# Minibinder variants against a Corynebacterium helix-turn-helix domain protein

A tryptophan on a β-strand, flanked by tyrosines and an arginine, marks the site considered here on a helix-turn-helix domain protein from Corynebacterium. Nothing was assayed: all structures and effects on binding are model predictions.

Target sequence: MDLEQRIDALERRLAALEAQQPSLENGIISFQGDVLLEGRAYQYAWTRPADHLTGDAFFESLERVSALAHPIRHAILARLLEGPASVNDLVDSGISSSGTAYHHLSALQSAGWVRKIHGTFEIPPARVIPLLTIIAASEDNT

Starting 66-residue minibinder: MEAITKEEAFELAKESLSEGKKVSLERDPKGYVYLKAEGETFFMDAMLIDVEGLDPDEFMEEAKNQ

This is the structural model for those sequences.
């Protein structure tokens, strides 16, 4: 690449960086948690500009959020907050039949709320506090 | 929690790396920069406020060599 081409490339990179310079004029949204669940400590911190959440991220979240909107899925997630569980564990707890549990676990897995590890299911550790934050934000505190 | 300075992010990155956490610094398409640190049950995704001239690769290389 000759010198003129290198200068042009650098000018394009600079223009892109200047056009993408971050702004906090519309504020930020943040959440965090530091919790102990069944003897396990979870810590999570998250910060974004408000513009991040009101743009494309708002609509991209639909599938993940909608996956939570079911009574059996809430029961499954509540049980998994106590620790990993097999399908047999869910059946024995009275949550659902085996076939129904597989259906809802599949939906929760597709949305990233549950993962399968060695024949059991668990909430990925990275999803514990975000899940609880969604529950907290859904409360009517007005 | 507000956004963190580059200096705060650098110290957090060094500390997190010394604890064996997975650490990265990522820039999104709008130019915001995030320090991400991931342990078994610890997760941080913090936005930086002073990112002019910041090169994520140089930042991470420097943090790993401390």
């Amino acid at each position: 690449m000759d010198l003129e081409q290198r200068i042009d490339a650098l000018e394009r990179r600079l223009a892109a960086l200047e056009a993408q310079q971050p702004s906090l004029e519309n504020g930020i949204i943040s959440f965090q948690g530091d919790v102990l669940l069944e003897g396990r400590a979870y810590q999570y911190a998250w910060t974004r500009p408000a513009d991040h959440l009101t743009g494309d991220a708002f609509f991209e979240s639909l599938e993940r959020v909608s996956a939570l909107a079911h009574p059996i899925r809430h029961a499954i997630l509540a049980r998994l907050l106590e620790g990993p569980a097999s399908v047999n564990d869910l059946v024995d707890s009275g949550i659902s039949s085996s076939g129904t549990a597989y259906h809802h676990l599949s939906a929760l897995q597709s949305a990233g709320w549950v993962r399968k590890i060695h024949g059991t299911f668990e909430i990925p550790p990275a999803r514990v506090i975000p899940l609880l934050t969604i529950i907290a934000a859904s409360e009517d505190n007005t | 929690m507000e956004a963190i300075t580059k200096e705060e992010a650098f110290e957090l990155a060094k500390e997190s790396l010394s604890e064996g956490k997975k650490v990265s610094l990522e820039r999104d398409p709008k130019g915001y920069v995030y320090l991400k640190a991931e342990g078994e049950t610890f997760f941080m995704d913090a936005m930086l406020i002073d990112v002019e001239g910041l090169d994520p690769d140089e930042f991470m290389e420097e943090a790993k060599n401390q």

The binder's third strand pairs with the target strand carrying Trp46. Each mutant is made from, and compared with, the template, meaning the best design so far.

## Threonine 41 to tyrosine

The calculation favors changing threonine 41 to tyrosine, and this mutant becomes the template. The loop residue gives up a hydrogen bond to the backbone of target Ala41 but keeps its contacts with target Tyr42 and Gln43. The ring also reaches target Arg40 and Pro125, which probably outweighs the loss.

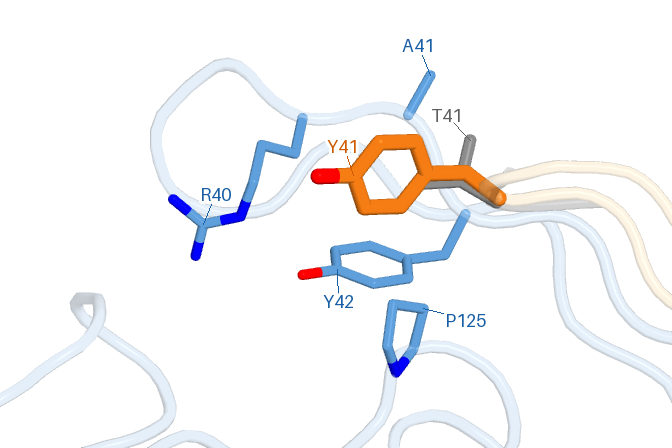
Threonine 41 (gray) to tyrosine (orange), with target Arg40, Tyr42 and Pro125 (blue). The close-ups each come from a single predicted structure, whose polar contacts are dashed; the discussion ignores those that don't recur across predictions.

## Methionine 47 to tyrosine

Changing methionine 47 to tyrosine ranks worse. This third-strand residue gains a hydrogen bond to target Gln21 but leaves target Arg48. Binder Tyr32 also loses its bond to target Ser23, suggesting that the ring disturbs its surroundings.

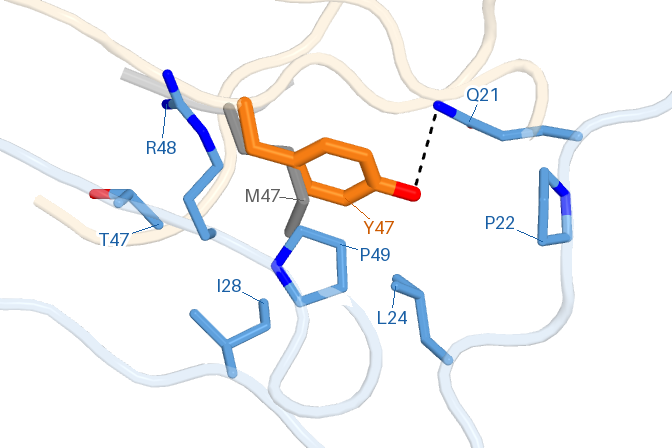
Methionine 47 to tyrosine, with target Gln21, Leu24 and Pro49.

## Methionine 1 to serine, lysine 36 to glutamate

Together, methionine 1 to serine and lysine 36 to glutamate are strongly disfavored. Met1 made backbone hydrogen bonds to target Ser30, Gln32 and Thr47, while Lys36 sat near the like charge of target Arg48. Glutamate looks attractive there, but no reliable complex emerges, so contacts cannot explain the result.

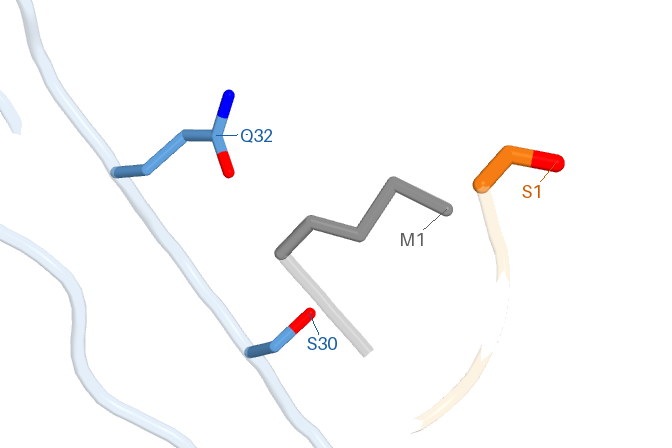
Methionine 1 to serine, overlaid on the template pose near target Ser30 and Gln32.

## Methionine 47 to leucine

Methionine 47 to leucine ranks better and is carried forward. Leucine still lies against target Leu24, Thr47 and Pro49, though no longer Arg48. No new contact explains the gain; a less flexible hydrophobic side chain may simply suit this patch.

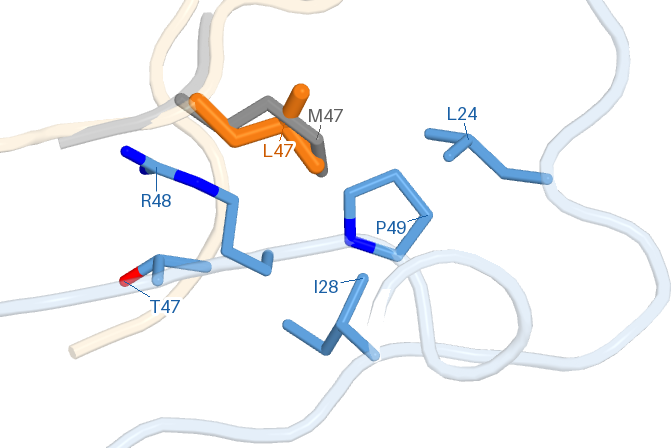
Methionine 47 to leucine, with target Leu24, Thr47 and Pro49.

## Glycine 31 to valine, glutamate 58 to aspartate

The mutant combining glycine 31 to valine with glutamate 58 to aspartate ranks far worse, and its placement is uncertain. Gly31, in the second strand, only grazed target Pro22, and helical Glu58 had no lasting contact. Valine might strain a backbone shaped for glycine, but neither substitution is isolated.

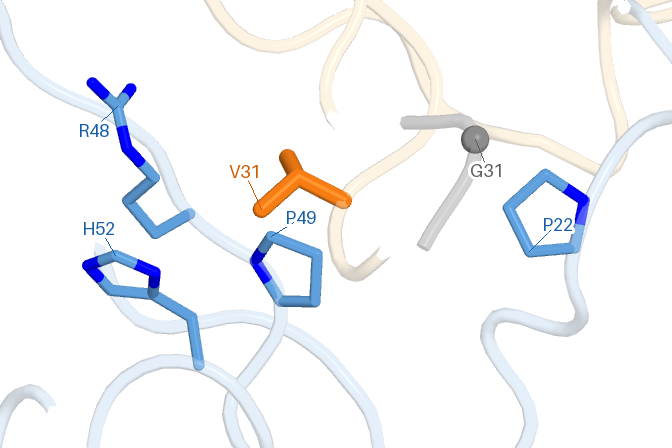
Glycine 31 to valine, overlaid on the template pose near target Pro22 and Pro49.

## Phenylalanine 43 to leucine

Phenylalanine 43 to leucine is heavily disfavored, leaving no dependable pose. From the third strand, Phe43 paired its backbone with target Gln43 and Ala45 and rested against target Tyr44, Pro125 and Ala126. Leucine probably cannot fill that space as a broad ring does.

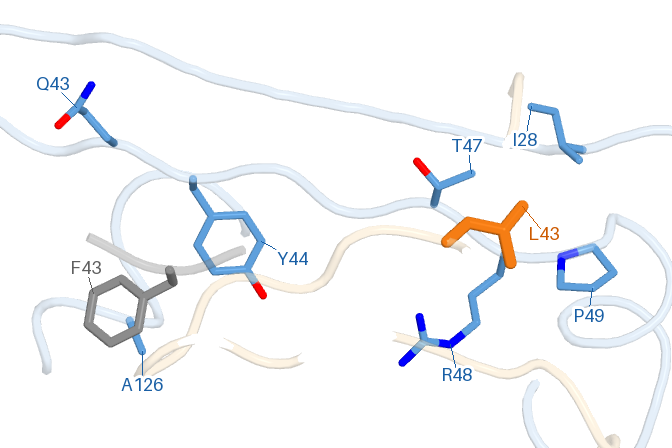
Phenylalanine 43 to leucine, overlaid on the template pose near target Tyr44 and Ala126.

## Tyrosine 32 to valine

The calculation disfavors tyrosine 32 to valine. This second-strand tyrosine covered target Pro22, Leu24 and Pro49 and hydrogen-bonded to the backbone of target Ser23. Valine retains only the Pro49 contact, apparently too short to reach the target's loop.

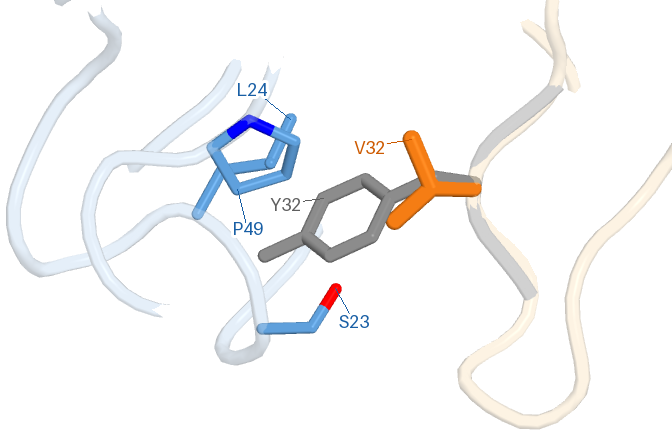
Tyrosine 32 to valine near target Ser23, Leu24 and Pro49, with the template overlaid on the new pose.

## Alanine 46 to leucine, isoleucine 49 to serine

Alanine 46 to leucine with isoleucine 49 to serine ranks better, giving a new template. Leu46 meets target Ala45 and Trp46, where alanine made no stable contact. In the following loop, Ser49 replaces a glancing touch on target Leu24 with a backbone hydrogen bond to target Gln21. Binder Leu47 also gains a backbone bond to target Thr47. Either substitution could contribute.

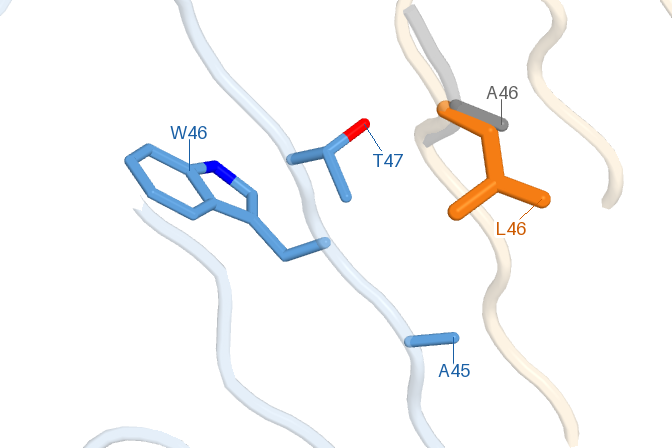
Alanine 46 to leucine, with target Ala45, Trp46 and Thr47.

## Phenylalanine 43 to isoleucine, aspartate 45 to glutamine

Pairing phenylalanine 43 to isoleucine with aspartate 45 to glutamine ranks far worse. Strand pairing survives, but Ile43 misses target Pro125, and neutral Gln45 offers target Arg48 a hydrogen bond in place of a salt bridge. Both losses plausibly matter.

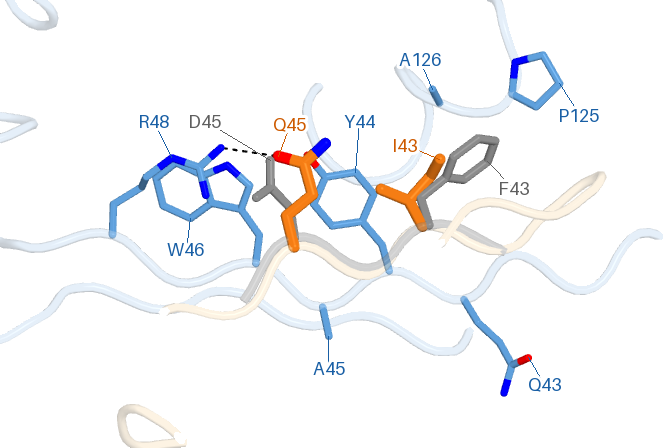
Phenylalanine 43 to isoleucine and aspartate 45 to glutamine, with target Tyr44, Arg48 and Pro125.

## Tyrosine 34 to phenylalanine, tyrosine 41 to glutamine

The calculation strongly disfavors tyrosine 34 to phenylalanine combined with tyrosine 41 to glutamine. The binder shifts, and Phe34 keeps target Arg48 but loses target Pro49. Gln41 holds none of tyrosine's contacts with target Arg40, Tyr42, Gln43 and Pro125. The cost cannot be divided between the substitutions.

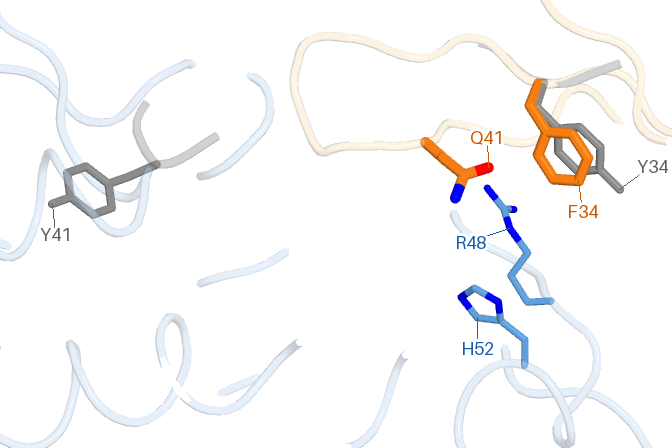
Tyrosine 34 to phenylalanine and tyrosine 41 to glutamine, with target Arg48 and His52 and the template overlaid on the new pose.

## Leucine 47 to alanine

Leucine 47 to alanine ranks far worse, and the model cannot place the binder reliably. Leucine sat against target Ile28, Thr47, Arg48 and Pro49, a surface that a methyl group presumably leaves uncovered.

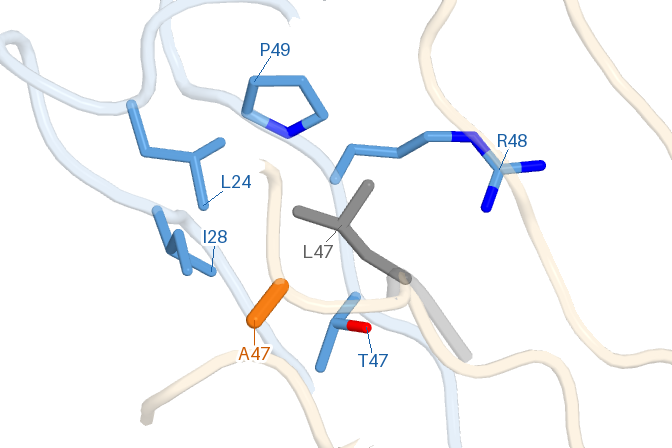
Leucine 47 to alanine, overlaid on the template pose near target Ile28 and Pro49.

## Glutamate 40 to lysine, glutamate 52 to aspartate

Glutamate 40 to lysine plus glutamate 52 to aspartate is strongly disfavored and yields no trustworthy complex. Both loop residues were peripheral, Glu40 brushing target Pro125 and Glu52 target Ala19 and Gln21. Such faint contacts do not explain the drop.

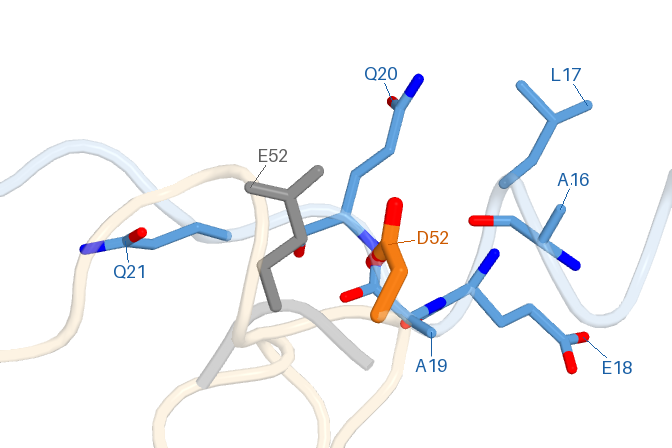
Glutamate 52 to aspartate, overlaid on the template pose near target Ala19 and Gln21.

## Leucine 47 to glutamate

With leucine 47 changed to glutamate, the design ranks far worse. The binder moves, position 47 disengages, and binder Tyr32 loses target Ser23 and Leu24. A carboxylate is probably costly to bury beside the nonpolar target Ile28 and Pro49.

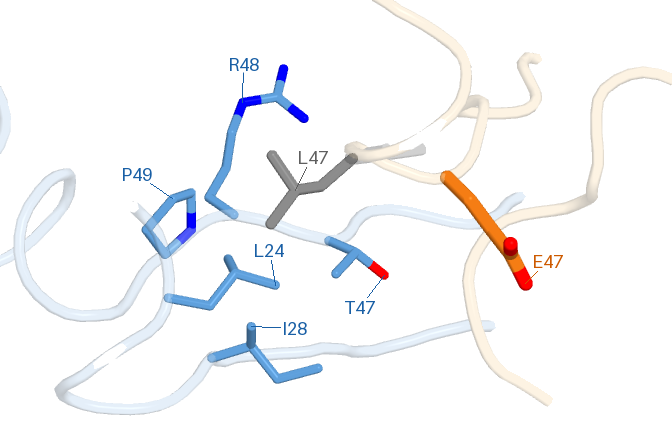
Leucine 47 to glutamate, with target Leu24, Ile28 and Pro49.

## Tyrosine 41 to valine, leucine 46 to alanine

Tyrosine 41 to valine alongside leucine 46 to alanine is heavily disfavored. Val41 keeps target Tyr42 and Gln43 but falls short of Arg40 and Pro125. Ala46 releases target Ala45 and Trp46, and binder Leu47 loses its backbone bond to target Thr47. Reduced packing at both positions may contribute.

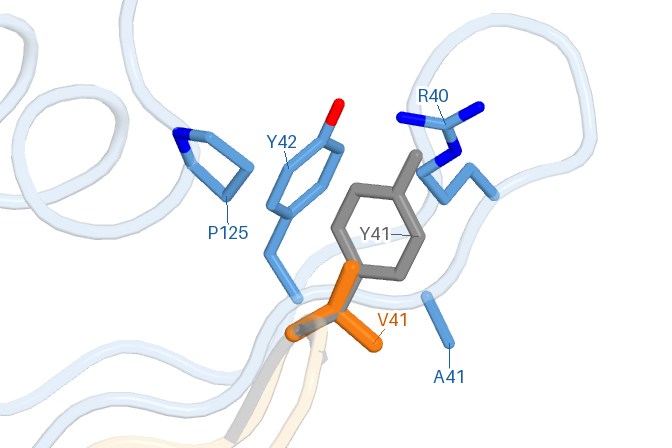
Tyrosine 41 to valine, with target Arg40, Tyr42 and Pro125.

## Leucine 46 to asparagine

Leucine 46 to asparagine ranks far worse, with no well-defined pose. Asparagine is close to leucine in size, so its polar amide is the likely mismatch with target Ala45 and Trp46.

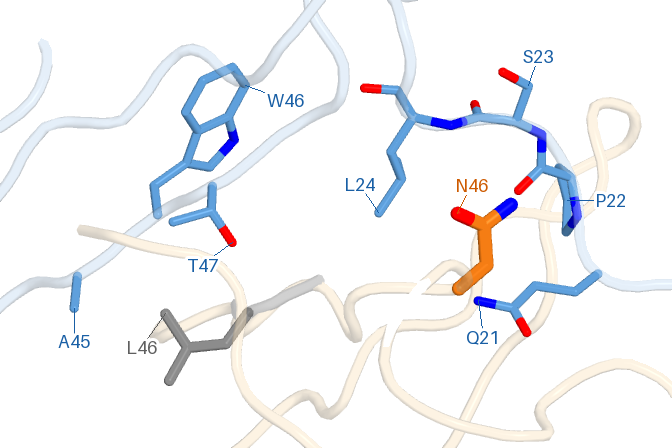
Leucine 46 to asparagine, overlaid on the template pose near target Ala45 and Trp46.

## Serine 49 to histidine

Serine 49 to histidine leaves the ranking essentially unchanged, and the template keeps serine. Histidine drops the backbone bond to target Gln21 and only skims target Leu24, which binder Leu47 now contacts again. That bond appears dispensable.

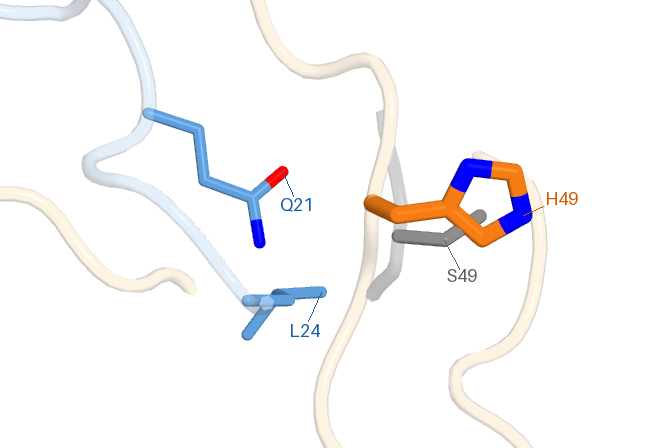
Serine 49 to histidine, with target Gln21 and Leu24.

## Leucine 46 to tryptophan

The calculation strongly disfavors leucine 46 to tryptophan. Packing against target Ala45 and Trp46 disappears, as does the backbone bond from binder Leu47 to target Thr47. New contacts from binder Met44 to target Gln43 and Tyr44 do not compensate. The indole seems too bulky here.

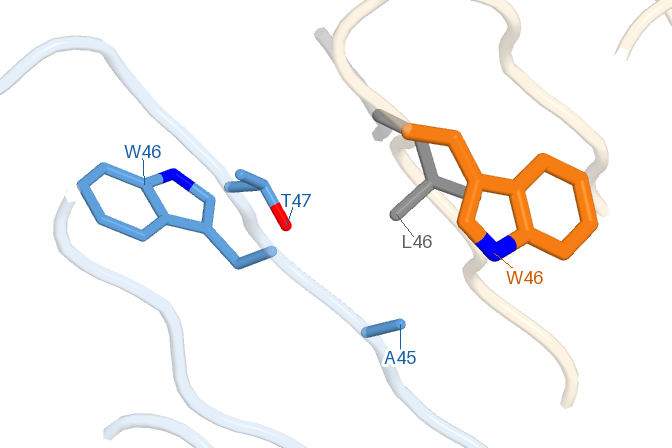
Leucine 46 to tryptophan, with target Ala45, Trp46 and Thr47.

## Aspartate 45 to glutamate

Aspartate 45 to glutamate ranks far worse. The backbone pairing and the salt bridge to target Arg48 persist, but the longer side chain leans on that arginine instead of target Trp46. This modest change hardly explains so large a drop, though it suggests that geometry matters alongside charge.

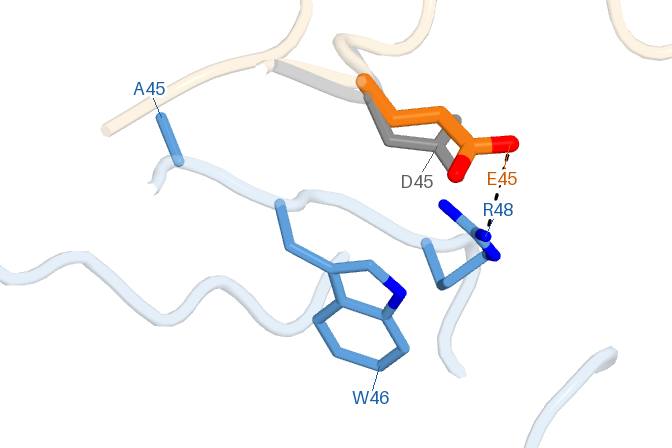
Aspartate 45 to glutamate, with target Trp46 and Arg48.

## Leucine 47 to tyrosine

Leucine 47 to tyrosine is disfavored. The ring lies on target Leu24 and Pro49, giving up packing with target Ile28, Thr47 and Arg48. Binder Tyr32 again loses its bond to target Ser23, consistent with crowding.

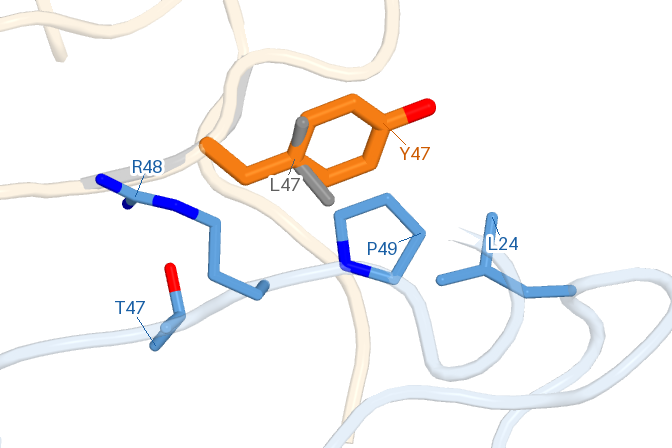
Leucine 47 to tyrosine near target Leu24 and Pro49, with the template overlaid on the new pose.

## What the predictions favor

Best design overall: MEAITKEEAFELAKESLSEGKKVSLERDPKGYVYLKAEGEYFFMDLLLSDVEGLDPDEFMEEAKNQ

It ranks far better than the start and carries threonine 41 to tyrosine, alanine 46 to leucine, methionine 47 to leucine and isoleucine 49 to serine. Its interface is predicted with confidence.

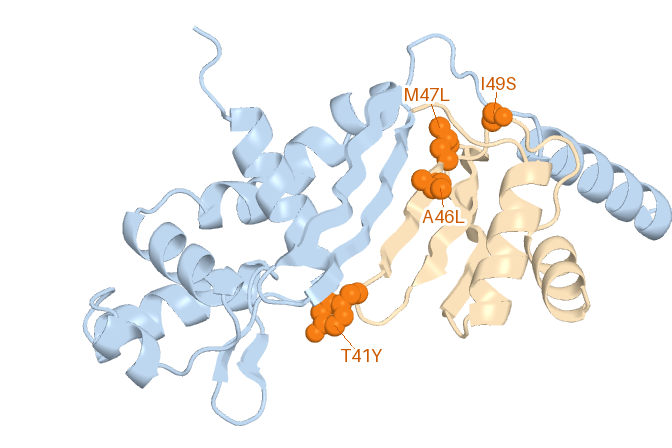
The final complex, with the target pale blue, the binder pale orange and the substituted side chains as orange spheres.

The predictions favor a binder strand whose backbone pairs with target Gln43, Ala45 and Thr47, with aromatic residues at both ends of the interface. Binder Tyr41 and Phe43 reach target Pro125 at one end, and binder Tyr32 meets the loop around target Ser23 at the other. Between them, aspartate is preferred at binder position 45, facing target Arg48, and leucine at 46 and 47, covering target Trp46 and Pro49 respectively. Binder position 49 accepts serine or histidine.

The calculation argues against aliphatic replacements at binder positions 32 and 43, a longer acid at 45, and tiny, polar or bulky aromatic side chains at 46 and 47.